# Mutating a nanobody against Pseudomonas RepL domain-containing protein

The target is the plasmid replication protein RepL domain-containing protein from Pseudomonas.

Target sequence: MNIENRRYIKLPTSDKALEALCKVALTKHSAHTLLIKLCTAADKTETGLHVVYTDKAEIMKWMDCTSENVRRCMNVLIEQKLIAVEHNKAHGMMWIEVKFLNL

Starting nanobody, numbered sequentially: EVQLVESGGGLVQPGRSLTLSCAASGFTYNLGYMTWYRQAPGKQRELVAFILVETINYADSVKGRFTISRDNAKNSIYLQMNSLRPEDTALYYCAAFSPRGYGSGDFRYYWGQGTQVTVSS

Folding the sequences together gives this model.
């Protein structure tokens, strides 16, 4: 999917969401960028959750960064409970729930 | 080619338990988002429970009685239904919201055909 020219994204504007954005940015700038990229890429389920199915190589391309930096960014977001990740053993793909979009 | 197949339905007395299974076949990867629905005669389809990654949620009418779980090795989800009531009588079916292929962002829904649960004296 071409995320650059397709649509707007709905970002939450609650006090919790704004606080989370600031905390991520103060923790690691590239993790803040990753969060926004994930929000742009997410598909919404009929139950209101937001999911991304991607691999590390695609995220490295989004971020123009190393595999280790992707891992560090992902860990910041997981630790702050803004995403959850399940790895698909067969292909290196990840299921990512973007919890931030429901704040 | 890709299929969701439910099983485990049947006729049971009120207060008893059943375990439903939903097996996904033809997929080359585990499914991250799966859902149980039910539909009683003459009523609209109702969400029962879903699981996405670590998030689990239930309809208010089944909280505390029903439990969803997942076995990624078998690419299956389960619905443990305890303390069954006549109002739980319905056709139960699972759904998956999944990309069409590896690396695709093109998500679509896949539906099973359902398994009947009847709770009656």
């Amino acid at each position: 999917m071409n995320i650059e020219n397709r649509r707007y994204i709905k970002l939450p504007t609650s006090d919790k969401a704004l606080e989370a954005l600031c905390k991520v940015a103060l923790t690691k700038h590239s993790a803040h960028t990753l969060l926004i990229k994930l929000c742009t890429a997410a598909d919404k389920t009929e139950t209101g959750l937001h999911v991304v199915y991607t691999d590390k190589a695609e995220i490295m391309k989004w971020m123009d960064c190393t595999s280790e930096n992707v891992r560090r960014c992902m860990n910041v977001l997981i630790e702050q409970k803004l995403i959850a990740v399940e790895h698909n053993k067969a292909h290196g793909m990840m299921w990512i729930e973007v919890k931030f979009l429901n704040l | 080619e890709v299929q969701l197949v439910e099983s485990g339905g049947g006729l049971v007395q009120p207060g008893r338990s059943l375990t439903l299974s939903c097996a996904a076949s033809g997929f080359t990867y585990n499914l991250g988002y799966m859902t149980w629905y039910r539909q009683a005669p003459g009523k609209q389809r109702e969400l029962v429970a879903f699981i996405l990654v670590e998030t689990i949620n239930y309809a208010d009418s089944v909280k505390g009685r029903f439990t969803i779980s997942r076995d990624n090795a078998k690419n299956s989800i389960y619905l443990q239904m305890n303390s069954l009531r006549p109002e739980d009588t319905a056709l139960y079916y699972c759904a998956a919201f999944s990309p069409r292929g590896y690396g695709s962002g093109d998500f679509r829904y896949y539906w099973g055909q359902g398994t009947q649960v009847t709770v009656s004296s």

All structures and changes in binding described here are computed predictions, not experimental observations.

## Design 1: glycine in place of Asn30

Glycine in place of the binder's Asn30, in CDR1, ranks better. The asparagine hydrogen-bonds to target Glu86, Asn88 and Trp95, whereas glycine only grazes Asn88 and Trp95. In exchange, binder Tyr29 gains backbone hydrogen bonds to those same residues, and binder Tyr33 meets target Leu49. Glycine's flexibility may let the loop settle more favorably. This design becomes the parent.

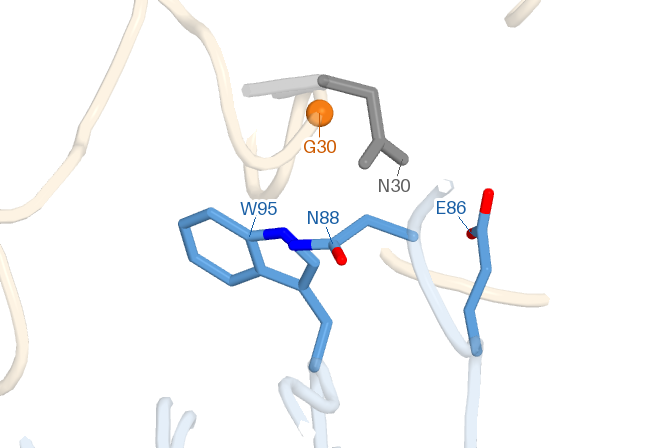
Glycine (new, orange) in place of Asn30 (old, gray), with target Glu86, Asn88 and Trp95 (blue). In every panel, a dashed line is a polar contact in that particular model; the description keeps to bonds found in a majority of the models.

## Design 2: asparagine in place of Gly32

With asparagine in place of the binder's Gly32, the modelled interface deteriorates sharply. This CDR1 glycine brushes target Trp95, and the mutant cannot be placed reliably on the target. A side chain here may crowd the interface or distort the loop.

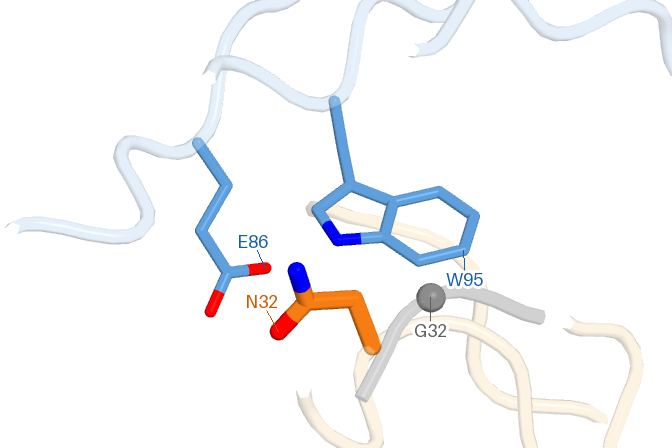
Asparagine in place of Gly32, with target Glu86 and Trp95.

## Design 3: isoleucine in place of Thr28

Isoleucine in place of the binder's Thr28 is predicted to be neutral and is not kept. This CDR1 threonine has no persistent partner. Isoleucine forms a backbone hydrogen bond to target His91, which needs no particular side chain, while binder Phe107 loses its packing against target Tyr53.

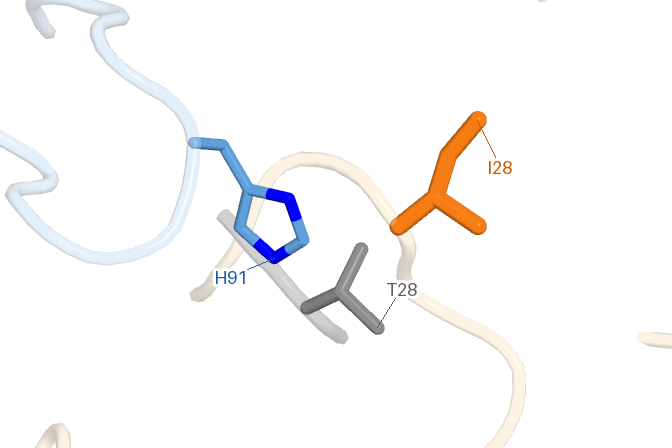
Isoleucine in place of Thr28, with target His91.

## Design 4: valine in place of Thr35, aspartate in place of Gly105

A binder with valine in place of Thr35 (CDR1) and aspartate in place of Gly105 (CDR3) ranks worse. Their respective light contacts with target Glu46 and Asp43 disappear. Binder Arg100 gains a salt bridge to target Asp43, but binder Phe107 leaves target Val51 and Tyr53. Lost packing may outweigh the gains, although neither mutation can be blamed individually.

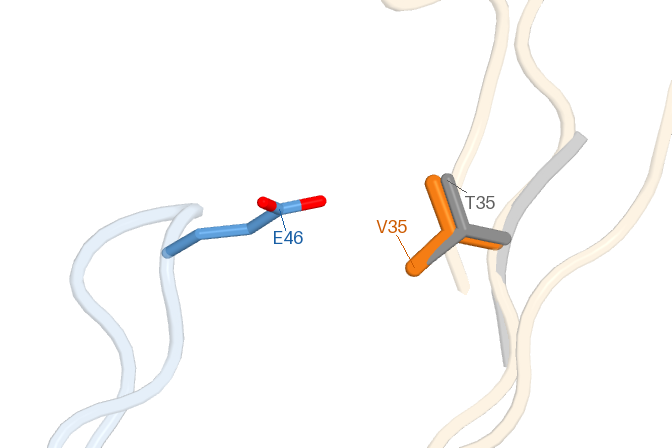
Valine in place of Thr35, with target Glu46.

## Design 5: aspartate in place of Tyr109

Aspartate in place of the binder's Tyr109, in CDR3, is predicted to be deleterious. Tyrosine rests against target Glu46 and hydrogen-bonds to its backbone. Aspartate holds no lasting contact, probably because it lacks the ring's reach and packing surface.

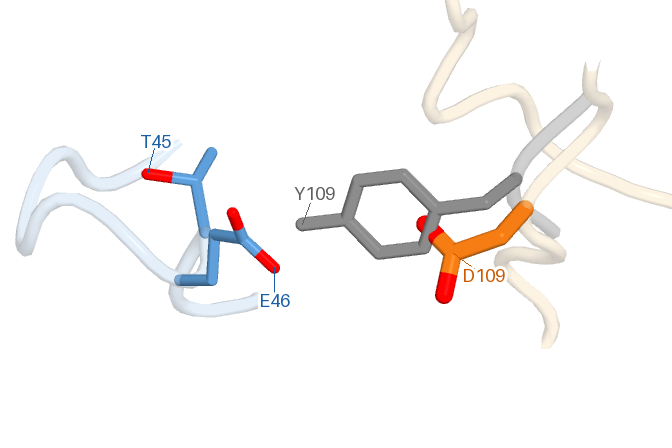
Aspartate in place of Tyr109, with target Thr45 and Glu46.

## Design 6: tyrosine in place of Leu31

The binder ranks far worse with tyrosine in place of Leu31. This CDR1 leucine only skims target Trp95, yet the mutant has no dependable binding orientation. So slight a contact does not explain the loss; perhaps the loop cannot accommodate the larger ring.

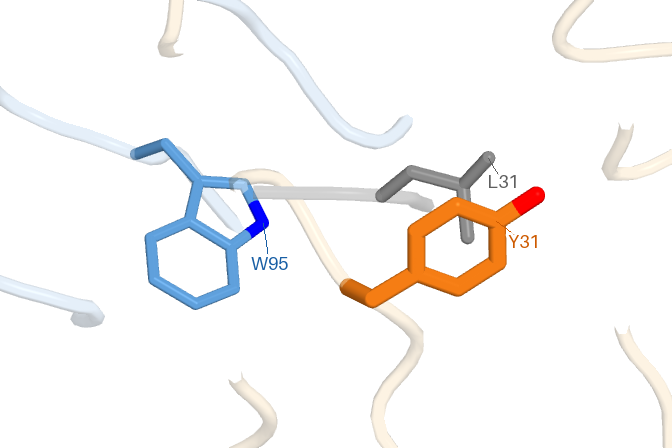
Tyrosine in place of Leu31, with target Trp95.

## Design 7: isoleucine in place of Leu52

Isoleucine in place of the binder's Leu52, in CDR2, is predicted to be strongly deleterious. Leucine nestles against target Leu49, Val51 and Glu97, whereas the mutant's placement is uncertain. The two side chains are equal in size, but isoleucine branches nearer the backbone, which suggests that shape matters here as well as hydrophobicity.

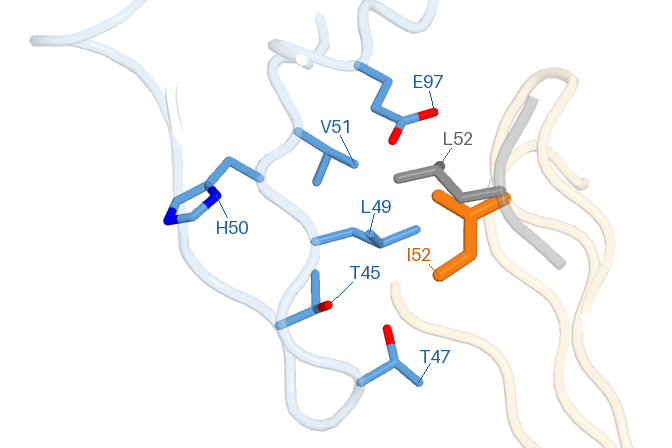
Isoleucine in place of Leu52, with target Thr45, Thr47, Leu49, His50, Val51 and Glu97.

## Design 8: valine in place of Thr55

Valine in place of the binder's Thr55, also in CDR2, ranks far worse. Threonine lies against target Leu49 and hydrogen-bonds to target Glu97 and Lys99. No convincing complex emerges with valine. It has nearly the same shape but carries a methyl instead of the hydroxyl, so lost hydrogen bonding is the likely cause.

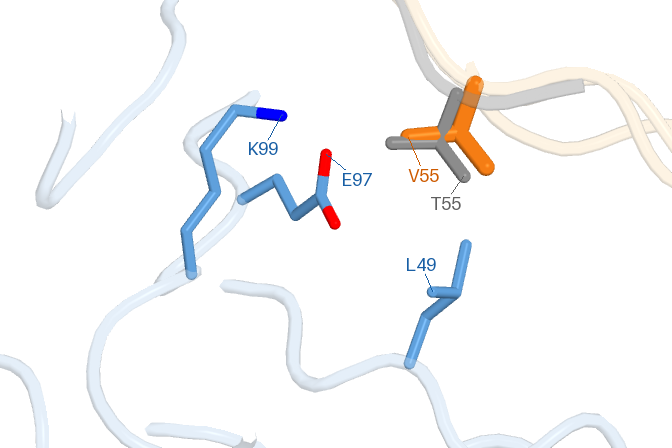
Valine in place of Thr55, with target Leu49, Glu97 and Lys99.

## Design 9: threonine in place of Tyr109

The modelled interface deteriorates with threonine in place of the binder's Tyr109. The packing and hydrogen bond to target Glu46 again vanish without replacement. Because uncharged threonine suffers as aspartate does, loss of the long aromatic side chain is a better shared explanation than charge repulsion.

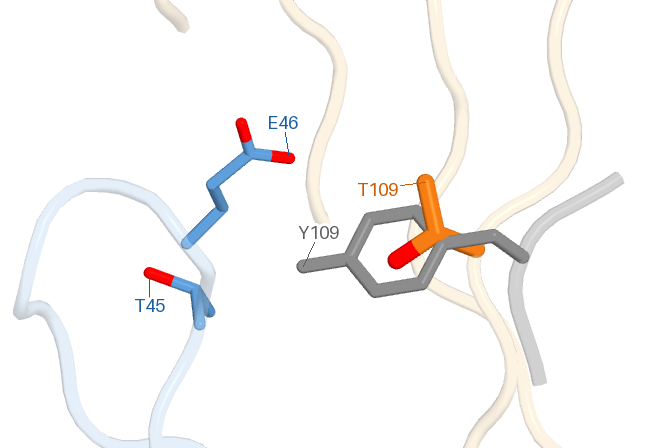
Threonine in place of Tyr109, with target Thr45 and Glu46.

## Design 10: methionine in place of Pro99, tyrosine in place of Gly105

In the binder's CDR3, methionine in place of Pro99 with tyrosine in place of Gly105 ranks far worse. Proline sits against target Tyr53 and Trp95, and glycine grazes target Asp43. The mutant finds no reliable placement. Replacing either a rigid proline or a flexible glycine could reshape the loop, and their effects cannot be separated.

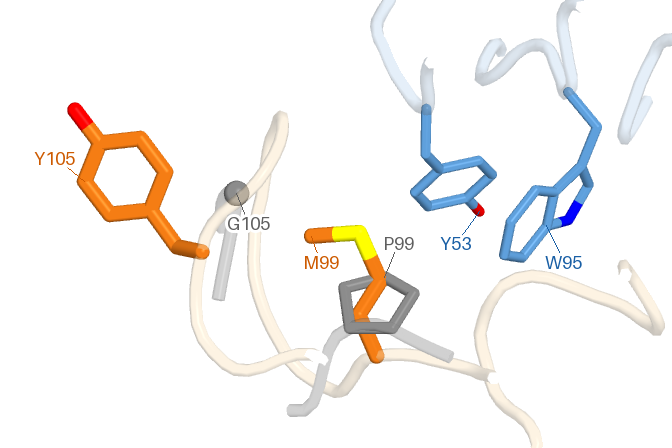
Methionine in place of Pro99 and tyrosine in place of Gly105, with target Tyr53 and Trp95.

## Design 11: proline in place of Gly32, alanine in place of Phe97

Giving the binder proline in place of Gly32 and alanine in place of Phe97 is predicted to be strongly deleterious. Proline packs against target Trp95 more fully than glycine does. In CDR3, however, alanine gives up the ring's contacts with target Asp43, Thr45 and Val51 and merely brushes Trp95. Binder Asn72 also loses its hydrogen bond to target Glu86. Either mutation could contribute.

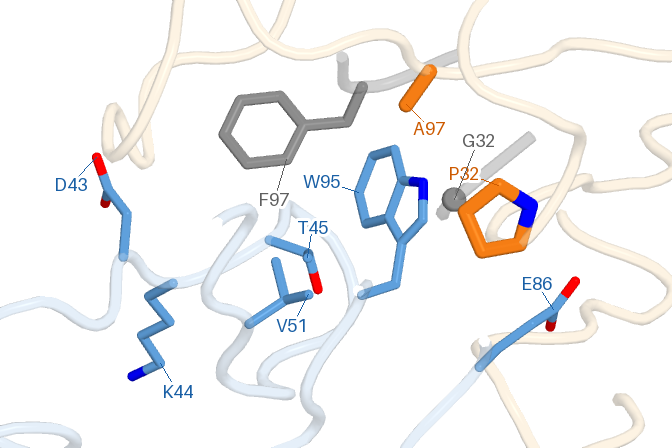
Proline in place of Gly32 and alanine in place of Phe97, with target Asp43, Thr45, Val51, Glu86 and Trp95.

## Design 12: asparagine in place of Thr35, methionine in place of Phe107

With asparagine in place of Thr35 and methionine in place of Phe107, the binder ranks far worse. Threonine lightly touches target Glu46, while the CDR3 phenylalanine spans target Asp43, Val51, Tyr53 and Trp95. The mutant complex is too uncertain to show new contacts, and the responsible mutation is unknown.

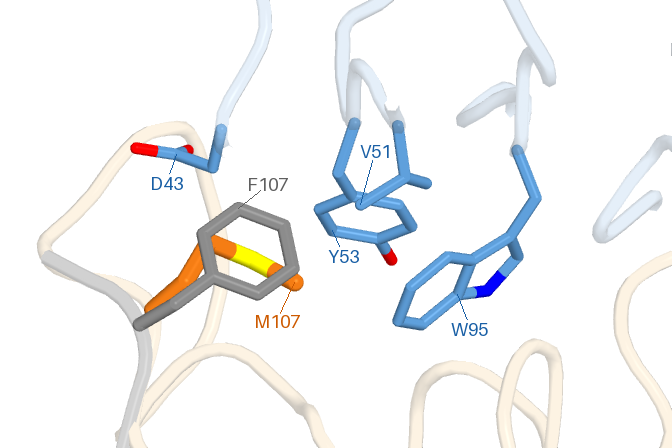
Methionine in place of Phe107, with target Asp43, Val51, Tyr53 and Trp95.

## Design 13: alanine in place of Phe97

Alanine in place of the binder's Phe97, now alone, makes the modelled interface deteriorate severely. Packing against target Asp43, Thr45 and Val51 disappears, and binder Tyr29 and Tyr33 lose hydrogen bonds to target Trp95 and Thr47, respectively. The ring thus appears to support CDR1's contacts as well as its own. Its removal could suffice to explain Design 11.

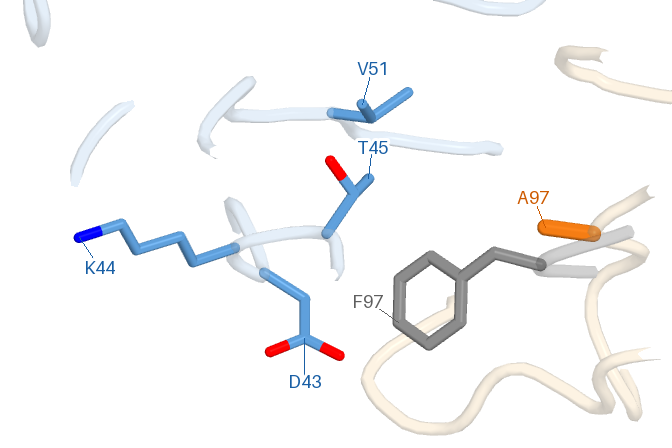
Alanine in place of Phe97, with target Asp43, Lys44, Thr45 and Val51.

## Design 14: isoleucine in place of Val53, threonine in place of Tyr109

Together, isoleucine in place of the binder's Val53 and threonine in place of its Tyr109 are predicted to be neutral, so the parent stays. In CDR2, valine contacts target Ala84, Glu86 and Trp95; the larger isoleucine also reaches Val85, Ile96 and Glu97. Threonine again abandons target Glu46. Since that mutation alone ranks worse, isoleucine's added packing probably compensates.

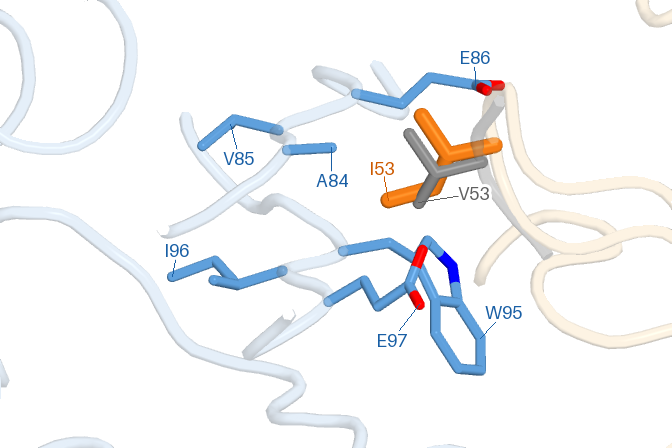
Isoleucine in place of Val53, with target Ala84, Val85, Glu86, Trp95, Ile96 and Glu97.

## Design 15: leucine in place of Phe107

Leucine in place of the binder's Phe107 ranks about level with the parent and is not adopted. It keeps contact with target Asp43 and Trp95 but not Val51 or Tyr53. Gains elsewhere may balance this: binder Gly30 makes a backbone hydrogen bond to target Trp95, and binder Tyr102 meets target His91.

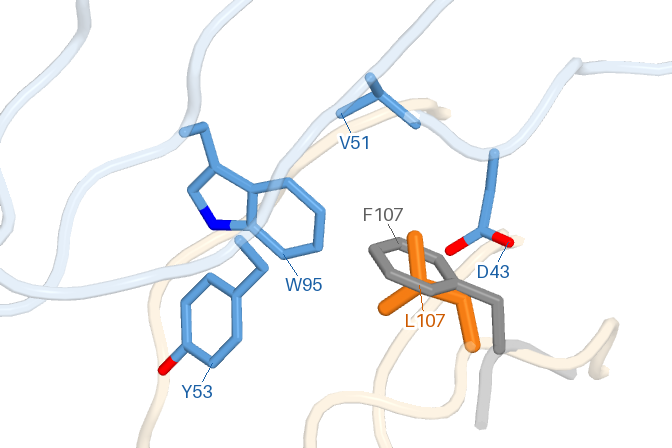
Leucine in place of Phe107, with target Asp43, Val51, Tyr53 and Trp95.

## Design 16: glutamate in place of Tyr33, isoleucine in place of Val53

The modelled interface improves when the binder has glutamate in place of Tyr33 and isoleucine in place of Val53, and this design becomes the parent. In CDR1, glutamate keeps tyrosine's packing against target Thr45 and Thr47 and its hydrogen bond to Thr47, adding a bond to Thr45 while losing Leu49. A carboxylate is a natural acceptor for threonine hydroxyls.

Isoleucine again extends to target Val85, Ile96 and Glu97, and the backbone hydrogen bond to target Trp95 passes from binder Tyr29 to Leu31. Design 14 suggests that isoleucine helps, but glutamate's contribution is not isolated.

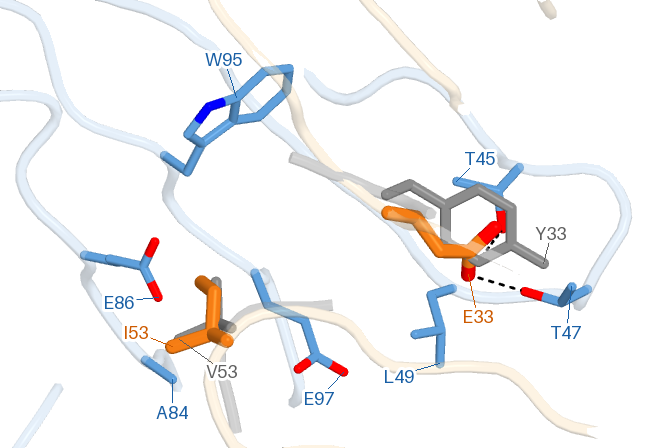
Glutamate in place of Tyr33 and isoleucine in place of Val53, with target Thr45, Thr47, Leu49, Ala84, Glu86, Trp95 and Glu97.

## Design 17: serine in place of Thr28, alanine in place of Ile53

Serine in place of the binder's Thr28, with alanine in place of its Ile53, ranks worse. Serine preserves the backbone hydrogen bond to target His91. Alanine retains target Ala84 and Glu86, adding a backbone hydrogen bond to the latter, but loses Val85, Trp95, Ile96 and Glu97. Reduced packing is a plausible cause, though serine's effect is not tested separately.

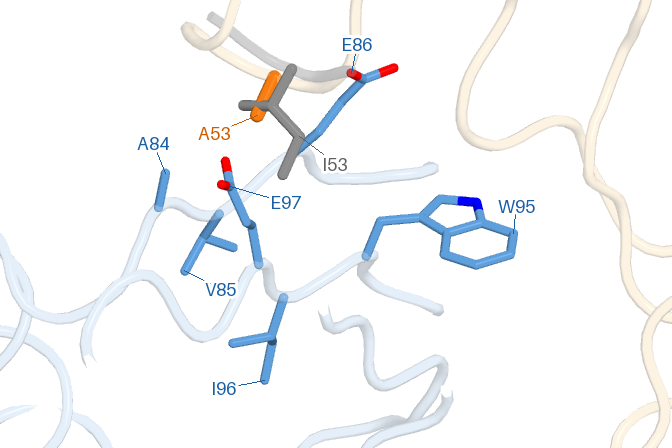
Alanine in place of Ile53, with target Ala84, Val85, Glu86, Trp95, Ile96 and Glu97.

## Design 18: tyrosine in place of Phe50

Tyrosine in place of the binder's Phe50, in CDR2, is predicted to be neutral, leaving the parent unchanged. Both rings lie against target Thr47 and Leu49, and the added hydroxyl finds no hydrogen-bonding partner on the target.

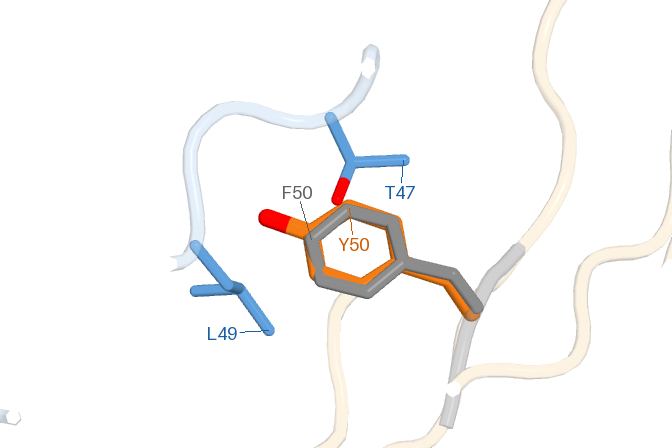
Tyrosine in place of Phe50, with target Thr47 and Leu49.

## What the predictions favor

The best binder is Design 16, with glycine in place of Asn30, glutamate in place of Tyr33 and isoleucine in place of Val53. It ranks far better than the starting nanobody, and its interface is predicted with moderate confidence.

Final sequence: EVQLVESGGGLVQPGRSLTLSCAASGFTYGLGEMTWYRQAPGKQRELVAFILIETINYADSVKGRFTISRDNAKNSIYLQMNSLRPEDTALYYCAAFSPRGYGSGDFRYYWGQGTQVTVSS

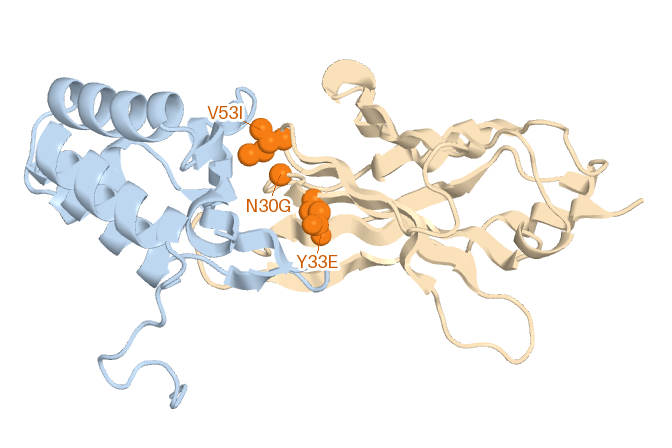
The final complex, with the target pale blue, the binder pale orange and the mutated side chains as orange spheres.

The predictions favor closely fitted hydrophobic side chains against the target's strands. Binder Leu52 covers target Leu49 and Val51, binder Ile53 spans the strands carrying target Ala84 and Trp95, and binder Phe97 covers target Thr45 and Val51. Around these, they favor the hydroxyl of binder Thr55 for target Glu97 and Lys99, and the reach of binder Tyr109 for target Glu46. In CDR1, glycine suits positions 30 and 32, and glutamate fits at 33 in the company of Ile53. The binder tolerates isoleucine at 28, tyrosine at 50 and leucine at 107.

The predictions argue against shrinking binder Phe97 or Tyr109, and probably Ile53, and against enlarging Leu31 or Gly32. They also disfavor the paired replacement of binder Pro99 and Gly105, and both pairs involving Thr35. Even seemingly conservative mutations, such as isoleucine in place of Leu52 or valine in place of Thr55, are predicted to be strongly deleterious.